# Mutating a minibinder against a bacterial DUF4279 protein

The surface this 67-residue minibinder covers on a bacterial DUF4279 domain-containing protein is mostly β-strand, with aromatic side chains set among basic and acidic ones.

Target sequence: MAHWARSKATLRIAGDDLDPEEISRQLGCKPTISQRKGEAIVGHKTGRTRIAQFGMWRLEAAPREPEDIDGQISEILGQLSDDLQVWRTIGQRYEVDLFCGLFMKSGNDGLSLSPGSLYALGVRQIEIGFDIYGPDDEVQRSDADI

Starting binder: EEYIPLPAIIFVNGKEYEFKVYHARVVDVGGYKWLRFRAVDVSDPSTQYIVNEPYDGSGDVEVDINV

Here is the predicted structure of the unmutated complex.
């Protein structure tokens, strides 16, 4: 079975009135990164200030190589509340999704999600979305310079 | 398809690296805009990251990656 070279998975919660500390309390976990709408975000290097356009709370799984979206779902949800009423409350107020980034290993790769992963996302009303990137043309060009 | 060429300043474990940015675009998910792109390390093209950050209209993007 062909596997994708790498996968990234991030749970994201977004909303104009999102309070990251309240989301952390409801889910029982600190986020990887969060922001409040209107918050000043100061660049590490440039010192430039940007203004957050919406509230956001996100939790990233460790990257996987090779791909393991099922493992990343289990890692993320295993750190969070399993109380479905909490998830329903959040989903009624905020946008909730799992962002998955995938690097293709070849020009024709397949992906499977387990029934358990699909069930866990579905009962929590978590949308899954994919961002898929083909093989790097610059790496292929380097090989062709022979 | 939206294409946004932009400079990106990318930190991996707190250290700045030079990356090439590919397929940069703004994606609307549920009314919220995200900047998405692929970043390729200039000195090691096999080192790549998928970046998906809240979009604020800025041309400059600073991204912290912890690995």
């Amino acid at each position: 079975m062909a596997h994708w070279a790498r996968s990234k998975a991030t749970l994201r919660i977004a909303g104009d009135d999102l309070d990251p500390e309240e989301i952390s309390r409801q889910l029982g976990c600190k986020p990887t990164i969060s922001q409040r709408k209107g918050e000043a975000i100061v660049g590490h290097k440039t010192g430039r200030t940007r203004i957050a356009q919406f509230g956001m709370w996100r939790l990233e799984a460790a990257p996987r190589e090779p791909e393991d979206i099922d493992g990343q779902i289990s890692e993320i949800l295993g750190q969070l509340s399993d109380d479905l009423q909490v998830w329903r409350t959040i989903g009624q107020r905020y946008e909730v999704d799992l962002f998955c980034g995938l690097f293709m290993k070849s020009g024709n790769d397949g992906l499977s999600l387990s029934p358990g992963s699909l069930y866990a996302l579905g009962v929590r009303q978590i949308e899954i979305g994919f961002d898929i990137y083909g093989p790097d043309d610059e790496v292929q060009r380097s090989d062709a310079d022979i | 398809e939206e294409y946004i060429p932009l400079p990106a300043i990318i930190f991996v474990n707190g250290k700045e690296y030079e990356f090439k940015v590919y397929h940069a675009r703004v994606v609307d998910v549920g009314g919220y805009k995200w900047l998405r792109f692929r970043a390729v390390d200039v000195s090691d093209p096999s080192t790549q990251y998928i970046v998906n950050e809240p979009y604020d209209g800025s041309g400059d993007v600073e991204v912290d990656i912890n690995v």

All structures and binding outcomes here are computed estimates; none has been measured. Each candidate mutates the working design, the best binder so far, and is compared with it.

## G30R, R38N and N52D

Binder Gly30 grazes target Glu95. Arg38 lies against target Phe103 and Tyr133 and pairs with Asp136, while Asn52 hydrogen-bonds to target Arg12.

Predicted binding is improved, and this becomes the working design. Arg30 forms salt bridges with target Glu95, Asp97 and Glu127, and Asp52 with Arg12. Asn38 keeps the aromatic contacts but loses Asp136. Better charge matching probably helps, though no mutation can be credited alone.

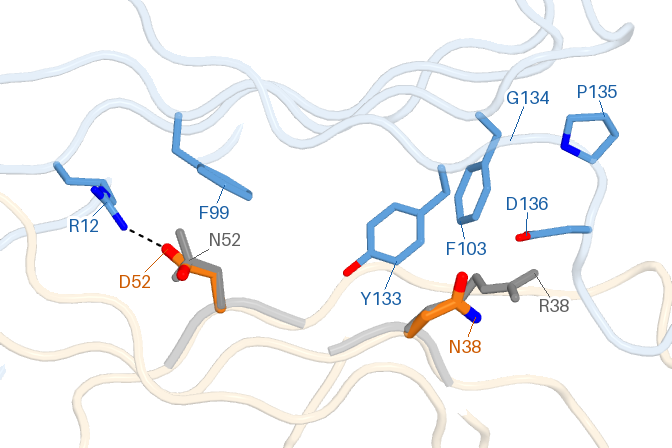
R38N and N52D (old side chains gray, new orange) with target residues (blue) including Arg12, Phe103, Tyr133 and Asp136. The close-ups each come from a single predicted structure, whose polar contacts are dashed; the text goes by what most predictions agree on, which may be fewer bonds.

## E16Q

Glu16, in a binder loop, forms a salt bridge with target Lys45. With glutamine, predicted binding is essentially unchanged, so glutamate stays. The neutral amide hardly reaches the lysine, suggesting that this charge pair contributes little.

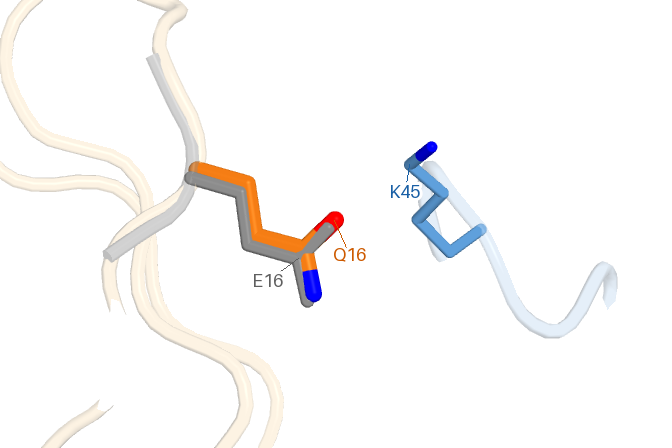
E16Q beside target Lys45.

## Y22V and E62D

Binder Tyr22 hydrogen-bonds to target Glu138. Glu62, on strand 6, bonds to the backbone of target His44, Lys45 and Thr46, and to the threonine side chain.

The candidate ranks lower and is dropped. Val22 has no lasting contact, and Asp62 loses Thr46. Aspartate may be too short, although either mutation could be responsible.

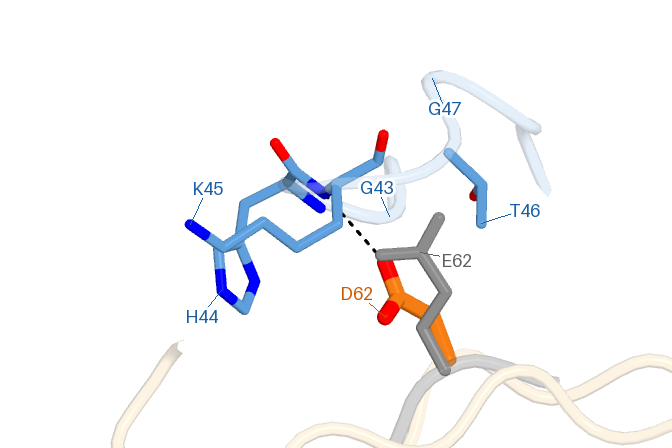
E62D beside target Gly43 through Gly47.

## R30H and R36Y

Binder Arg30 pairs with target Glu95, Asp97 and Glu127. Arg36, on strand 4, rests on target Phe99 and Asp131, close to the likewise positive Arg12.

The modelled interaction gets stronger, and both mutations are kept. His30 trades the salt bridges for a hydrogen bond to Glu127. Tyr36 hydrogen-bonds to Arg12, and binder Asp52 gains salt bridges with target Lys8 and Arg58. Relief of repulsion is a plausible cause, but is not tested separately.

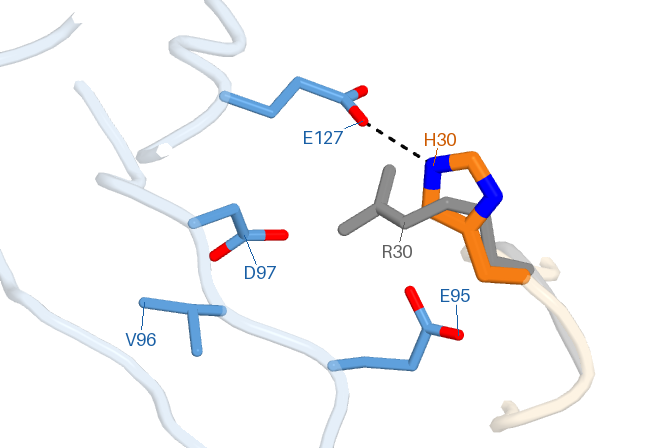
R30H near target Glu95, Asp97 and Glu127.

## F37I

Binder Phe37, on strand 4, makes a backbone hydrogen bond to target Tyr133. The isoleucine candidate is predicted to bind worse and is set aside. The bond disappears, perhaps because a β-branched side chain shifts the strand.

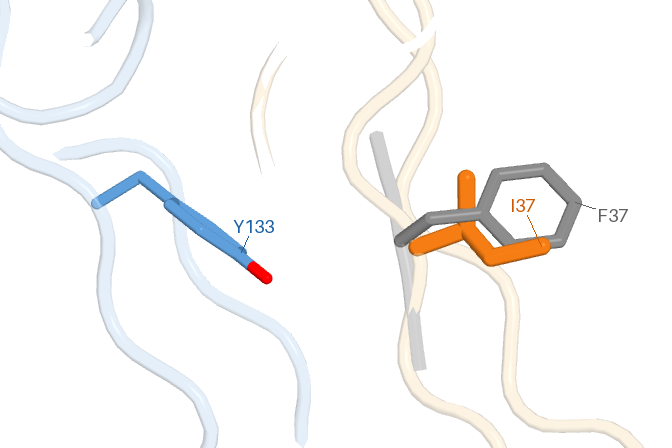
F37I beside target Tyr133.

## K20E

Lys20, on binder strand 2, has no persistent contact with the target. Reversing its charge ranks higher, and Glu20 joins the working design. It makes no persistent contact either, so contacts do not explain the gain; a more negative binder might suit the site's many basic residues.

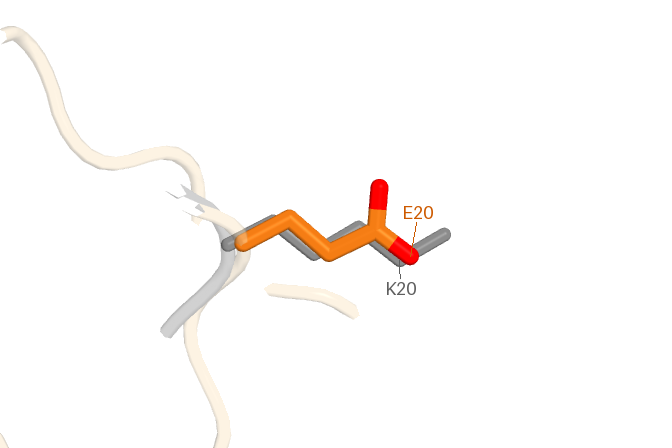
K20E, with no target residue near enough to draw.

## E16G and W34F

Binder Glu16 pairs with target Lys45, and Trp34, on strand 4, covers target Arg12, Phe54, Met56 and Arg58.

Predicted binding is reduced, and neither mutation is kept. Gly16 lets go of Lys45, and Phe34 misses Arg58. Since E16Q is tolerated, the smaller ring or glycine's flexibility seems a likelier cause than the lost charge.

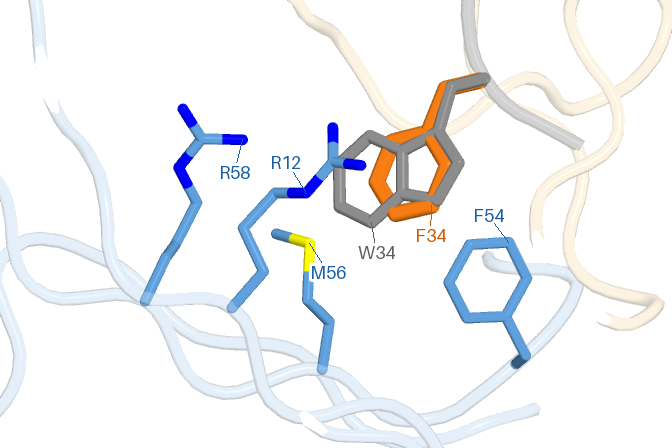
W34F with target Arg12, Phe54, Met56 and Arg58.

## Y32H and D64P

Binder Tyr32 nestles against target Ala14, Gly15, Phe54 and Glu95 and bonds to the Asp16 backbone. Asp64, on strand 6, hydrogen-bonds to target His44.

This pair ranks far lower and is discarded. His32 bonds to Asp16 but loses Ala14 and Glu95, while Pro64 loses His44. Reduced packing and a strand distorted by proline could both contribute.

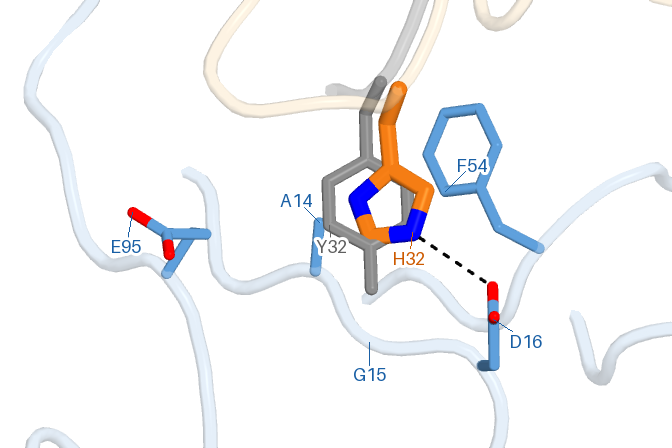
Y32H among target Ala14, Gly15, Asp16, Phe54 and Glu95.

## R25W, Y49W and E62M

Binder Arg25 pairs with target Asp131 and bonds to Tyr133. Tyr49 skims target Phe103, and Glu62 holds the target's His44–Thr46 segment.

The modelled interaction gets much weaker, so the working design stands. Both tryptophans make only glancing contact, Met62 lies against target Arg50 instead, and binder Asp64 loses His44. Removing two polar anchors together probably explains the drop.

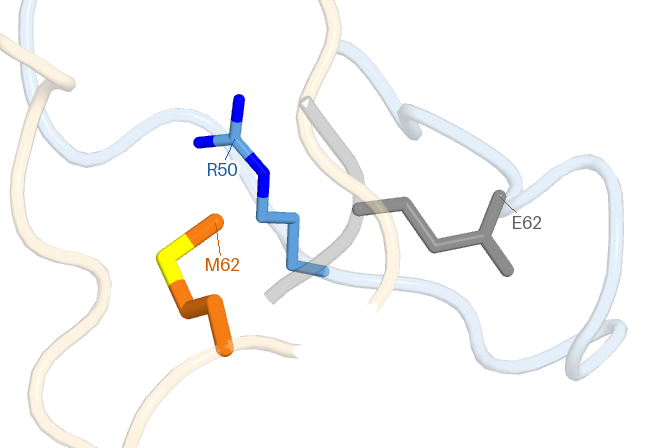
E62M near target Arg50, with the old binder superimposed on the new pose.

## F37I and E53D

Binder Phe37 now only brushes target Tyr133, as Glu53, on strand 5, does target Arg58.

Predicted binding is greatly reduced, and the pair is rejected. Asp53 gains a salt bridge with target Arg50, while Ile37 remains marginal, so contacts do not explain the loss. F37I also ranks lower alone, possibly because phenylalanine supports the binder's own structure.

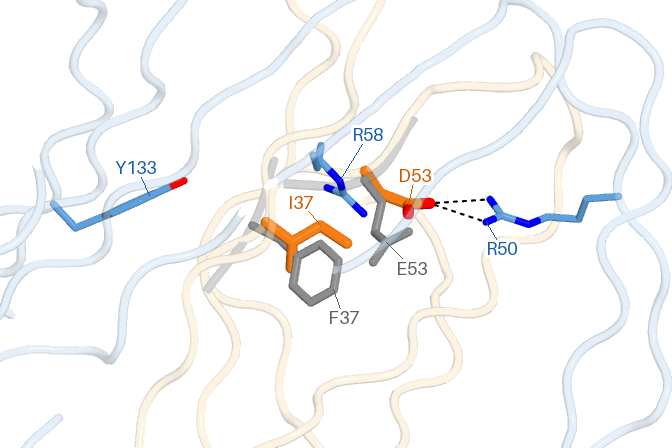
E53D and F37I with target Arg50, Arg58 and Tyr133.

## F37Y and N38A

On binder strand 4, Phe37 lightly meets target Tyr133, and Asn38 sits against target Phe103 and Tyr133.

The candidate is predicted to bind much worse and is not kept. Yet Ala38 retains both neighbours, and Tyr37 makes a backbone hydrogen bond to Tyr133. The contacts offer no clear reason.

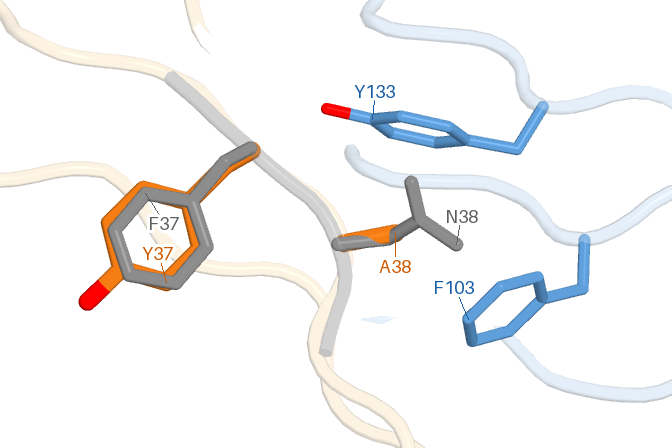
N38A and F37Y beside target Phe103 and Tyr133.

## K33V, D52W and D56E

Binder Lys33 grazes target Phe54. Asp52 forms salt bridges with target Lys8 and Arg12, and Asp56 with target Arg50.

The trio ranks lower and is dropped. Val33 and Glu56 keep their partners. Trp52 spreads over more of the target but gives up both salt bridges, and binder Trp34, Tyr36 and Ile50 each lose some packing. Bulk seems a poor substitute for charge here.

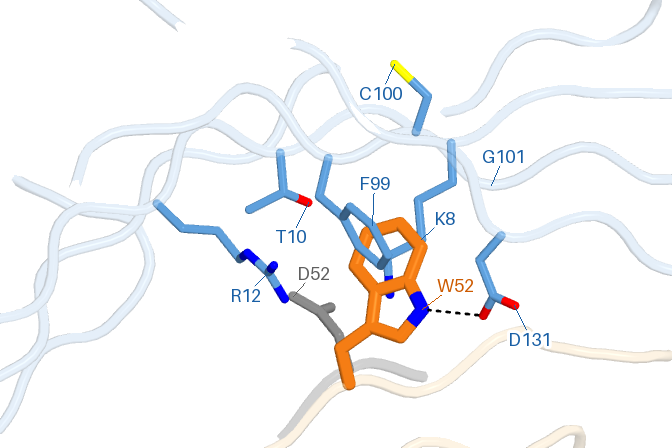
D52W among target Lys8, Thr10, Arg12, Phe99 and Asp131.

## P45H, E53A and E62K

Binder Pro45, in a loop, has no stable target contact; Glu53 skims target Arg58, and Glu62 grips target His44–Thr46.

Predicted binding falls sharply, and nothing is carried forward. His45 and Ala53 find no partner, Lys62 abandons the segment, and binder Glu16 and Asp64 lose their bonds to it. Lysine cannot accept backbone hydrogen bonds as a carboxylate does, making E62K the likeliest cause.

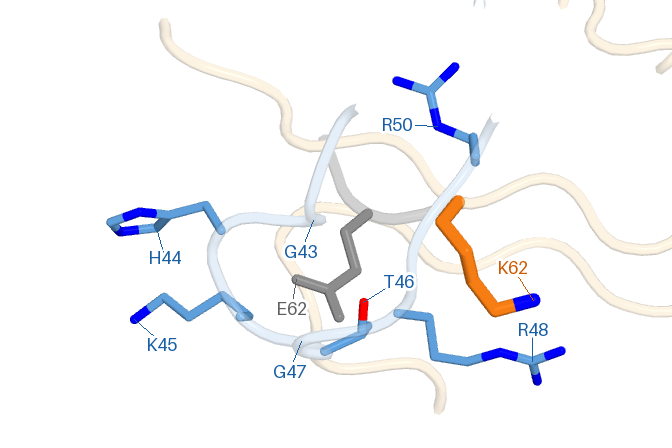
E62K with target Gly43 through Arg48, and Arg50.

## Y55Q

Tyr55, in a binder loop, scarcely meets target Gln53 and Phe54. Glutamine ranks about the same, so tyrosine remains. The new contacts are equally faint, suggesting that the ring adds little.

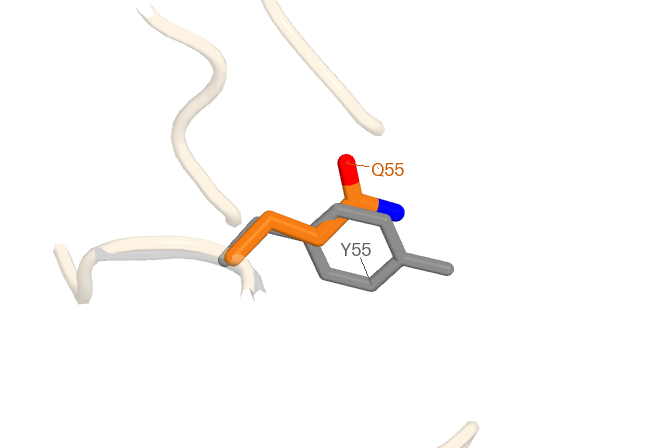
Y55Q, with no target residue within drawing range.

## Y32W, Y36Q and D60A

Binder Tyr32 bonds to the backbone of target Asp16, and Tyr36 to target Arg12. Asp60, in a loop, pairs with target Arg48.

The modelled interaction gets weaker, and the working design is retained. All three links vanish, although Trp32 preserves the packing and Gln36 bonds to target Asp131. Any of these polar losses could matter.

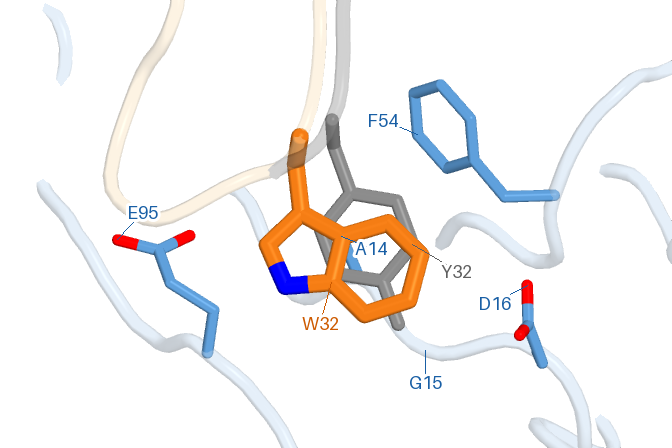
Y32W among target Ala14, Gly15, Asp16, Phe54 and Glu95.

## E62Q

Binder Glu62 hydrogen-bonds along target His44–Thr46. With the similarly sized but neutral glutamine, the design is predicted to bind worse, so glutamate stays.

Of those bonds, only the one to His44 survives; binder Ile9 and Asp64 also lose their hold on the segment. This single mutation suggests that length is not enough, and that the carboxylate's two accepting oxygens organize this region.

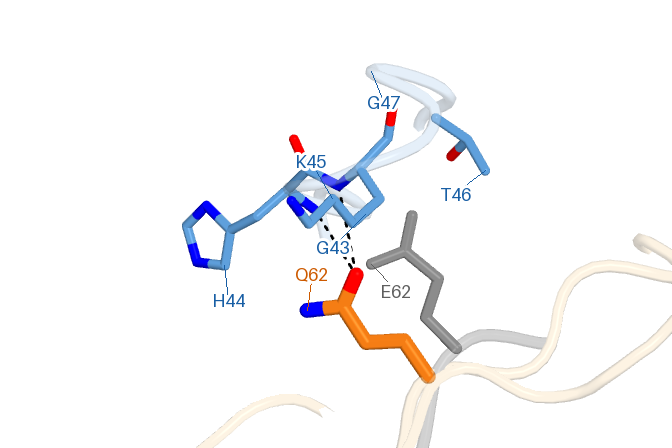
E62Q beside target Gly43 through Gly47.

## F37Y, I50L and E53W

Binder Ile50, on strand 5, makes a backbone bond to target Lys8 and fits among Lys8, Phe99, Gly101, Leu102, Phe103 and Tyr133. Phe37 and Glu53 just brush target Tyr133 and Arg58, respectively.

The candidate ranks far lower and is discarded. Leu50 keeps the bond but loses packing against Lys8 and Phe99. Tyr37 stays peripheral, and Trp53 meets target Ile33. Isoleucine's shape may fit better, though the other mutations cloud that inference.

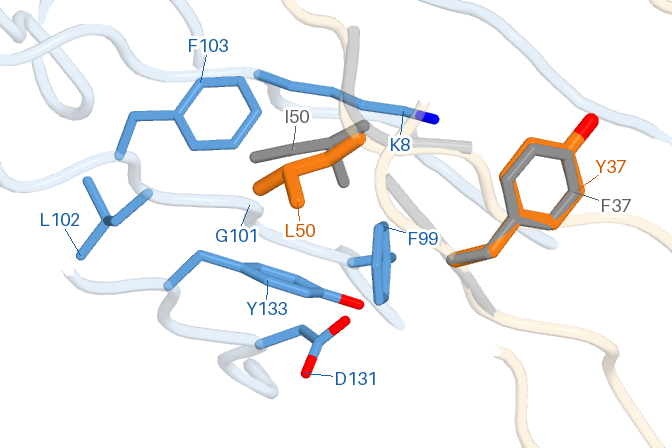
I50L and F37Y with target residues including Lys8, Phe99, Phe103 and Tyr133.

## The final design

The best design carries K20E, G30H, R36Y, R38N and N52D. It is predicted to bind far better than the start, with a confidently modelled interface.

Final sequence: EEYIPLPAIIFVNGKEYEFEVYHARVVDVHGYKWLYFNAVDVSDPSTQYIVDEPYDGSGDVEVDINV

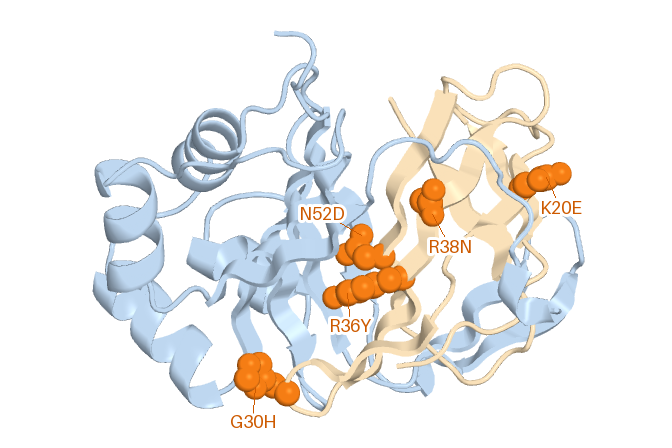
The final complex, with the target pale blue, the binder pale orange and side chains changed from the start as orange spheres.

## What this target wants from a binder

The predictions favor a packed centre on binder strands 4 and 5: Tyr32 and Trp34 around target Phe54, and Ile50 and Asn38 against target Phe103 and Tyr133. Near target Arg12 they favor an acid at binder position 52 and a neutral, hydrogen-bonding aromatic at 36. Binder His30 and Arg25 meet target Glu127 and Asp131, respectively. Most of these preferences come from combined mutations.

Single mutations support glutamate at binder position 62, facing the target's His44–Thr46 backbone, along with phenylalanine over isoleucine at 37 and glutamate over lysine at 20. Positions 16 and 55 tolerate glutamine.

The predictions argue against shortening, neutralizing or reversing binder Glu62 and, less certainly, against smaller central aromatics, proline in strand 6, and bulk in place of charge pairs.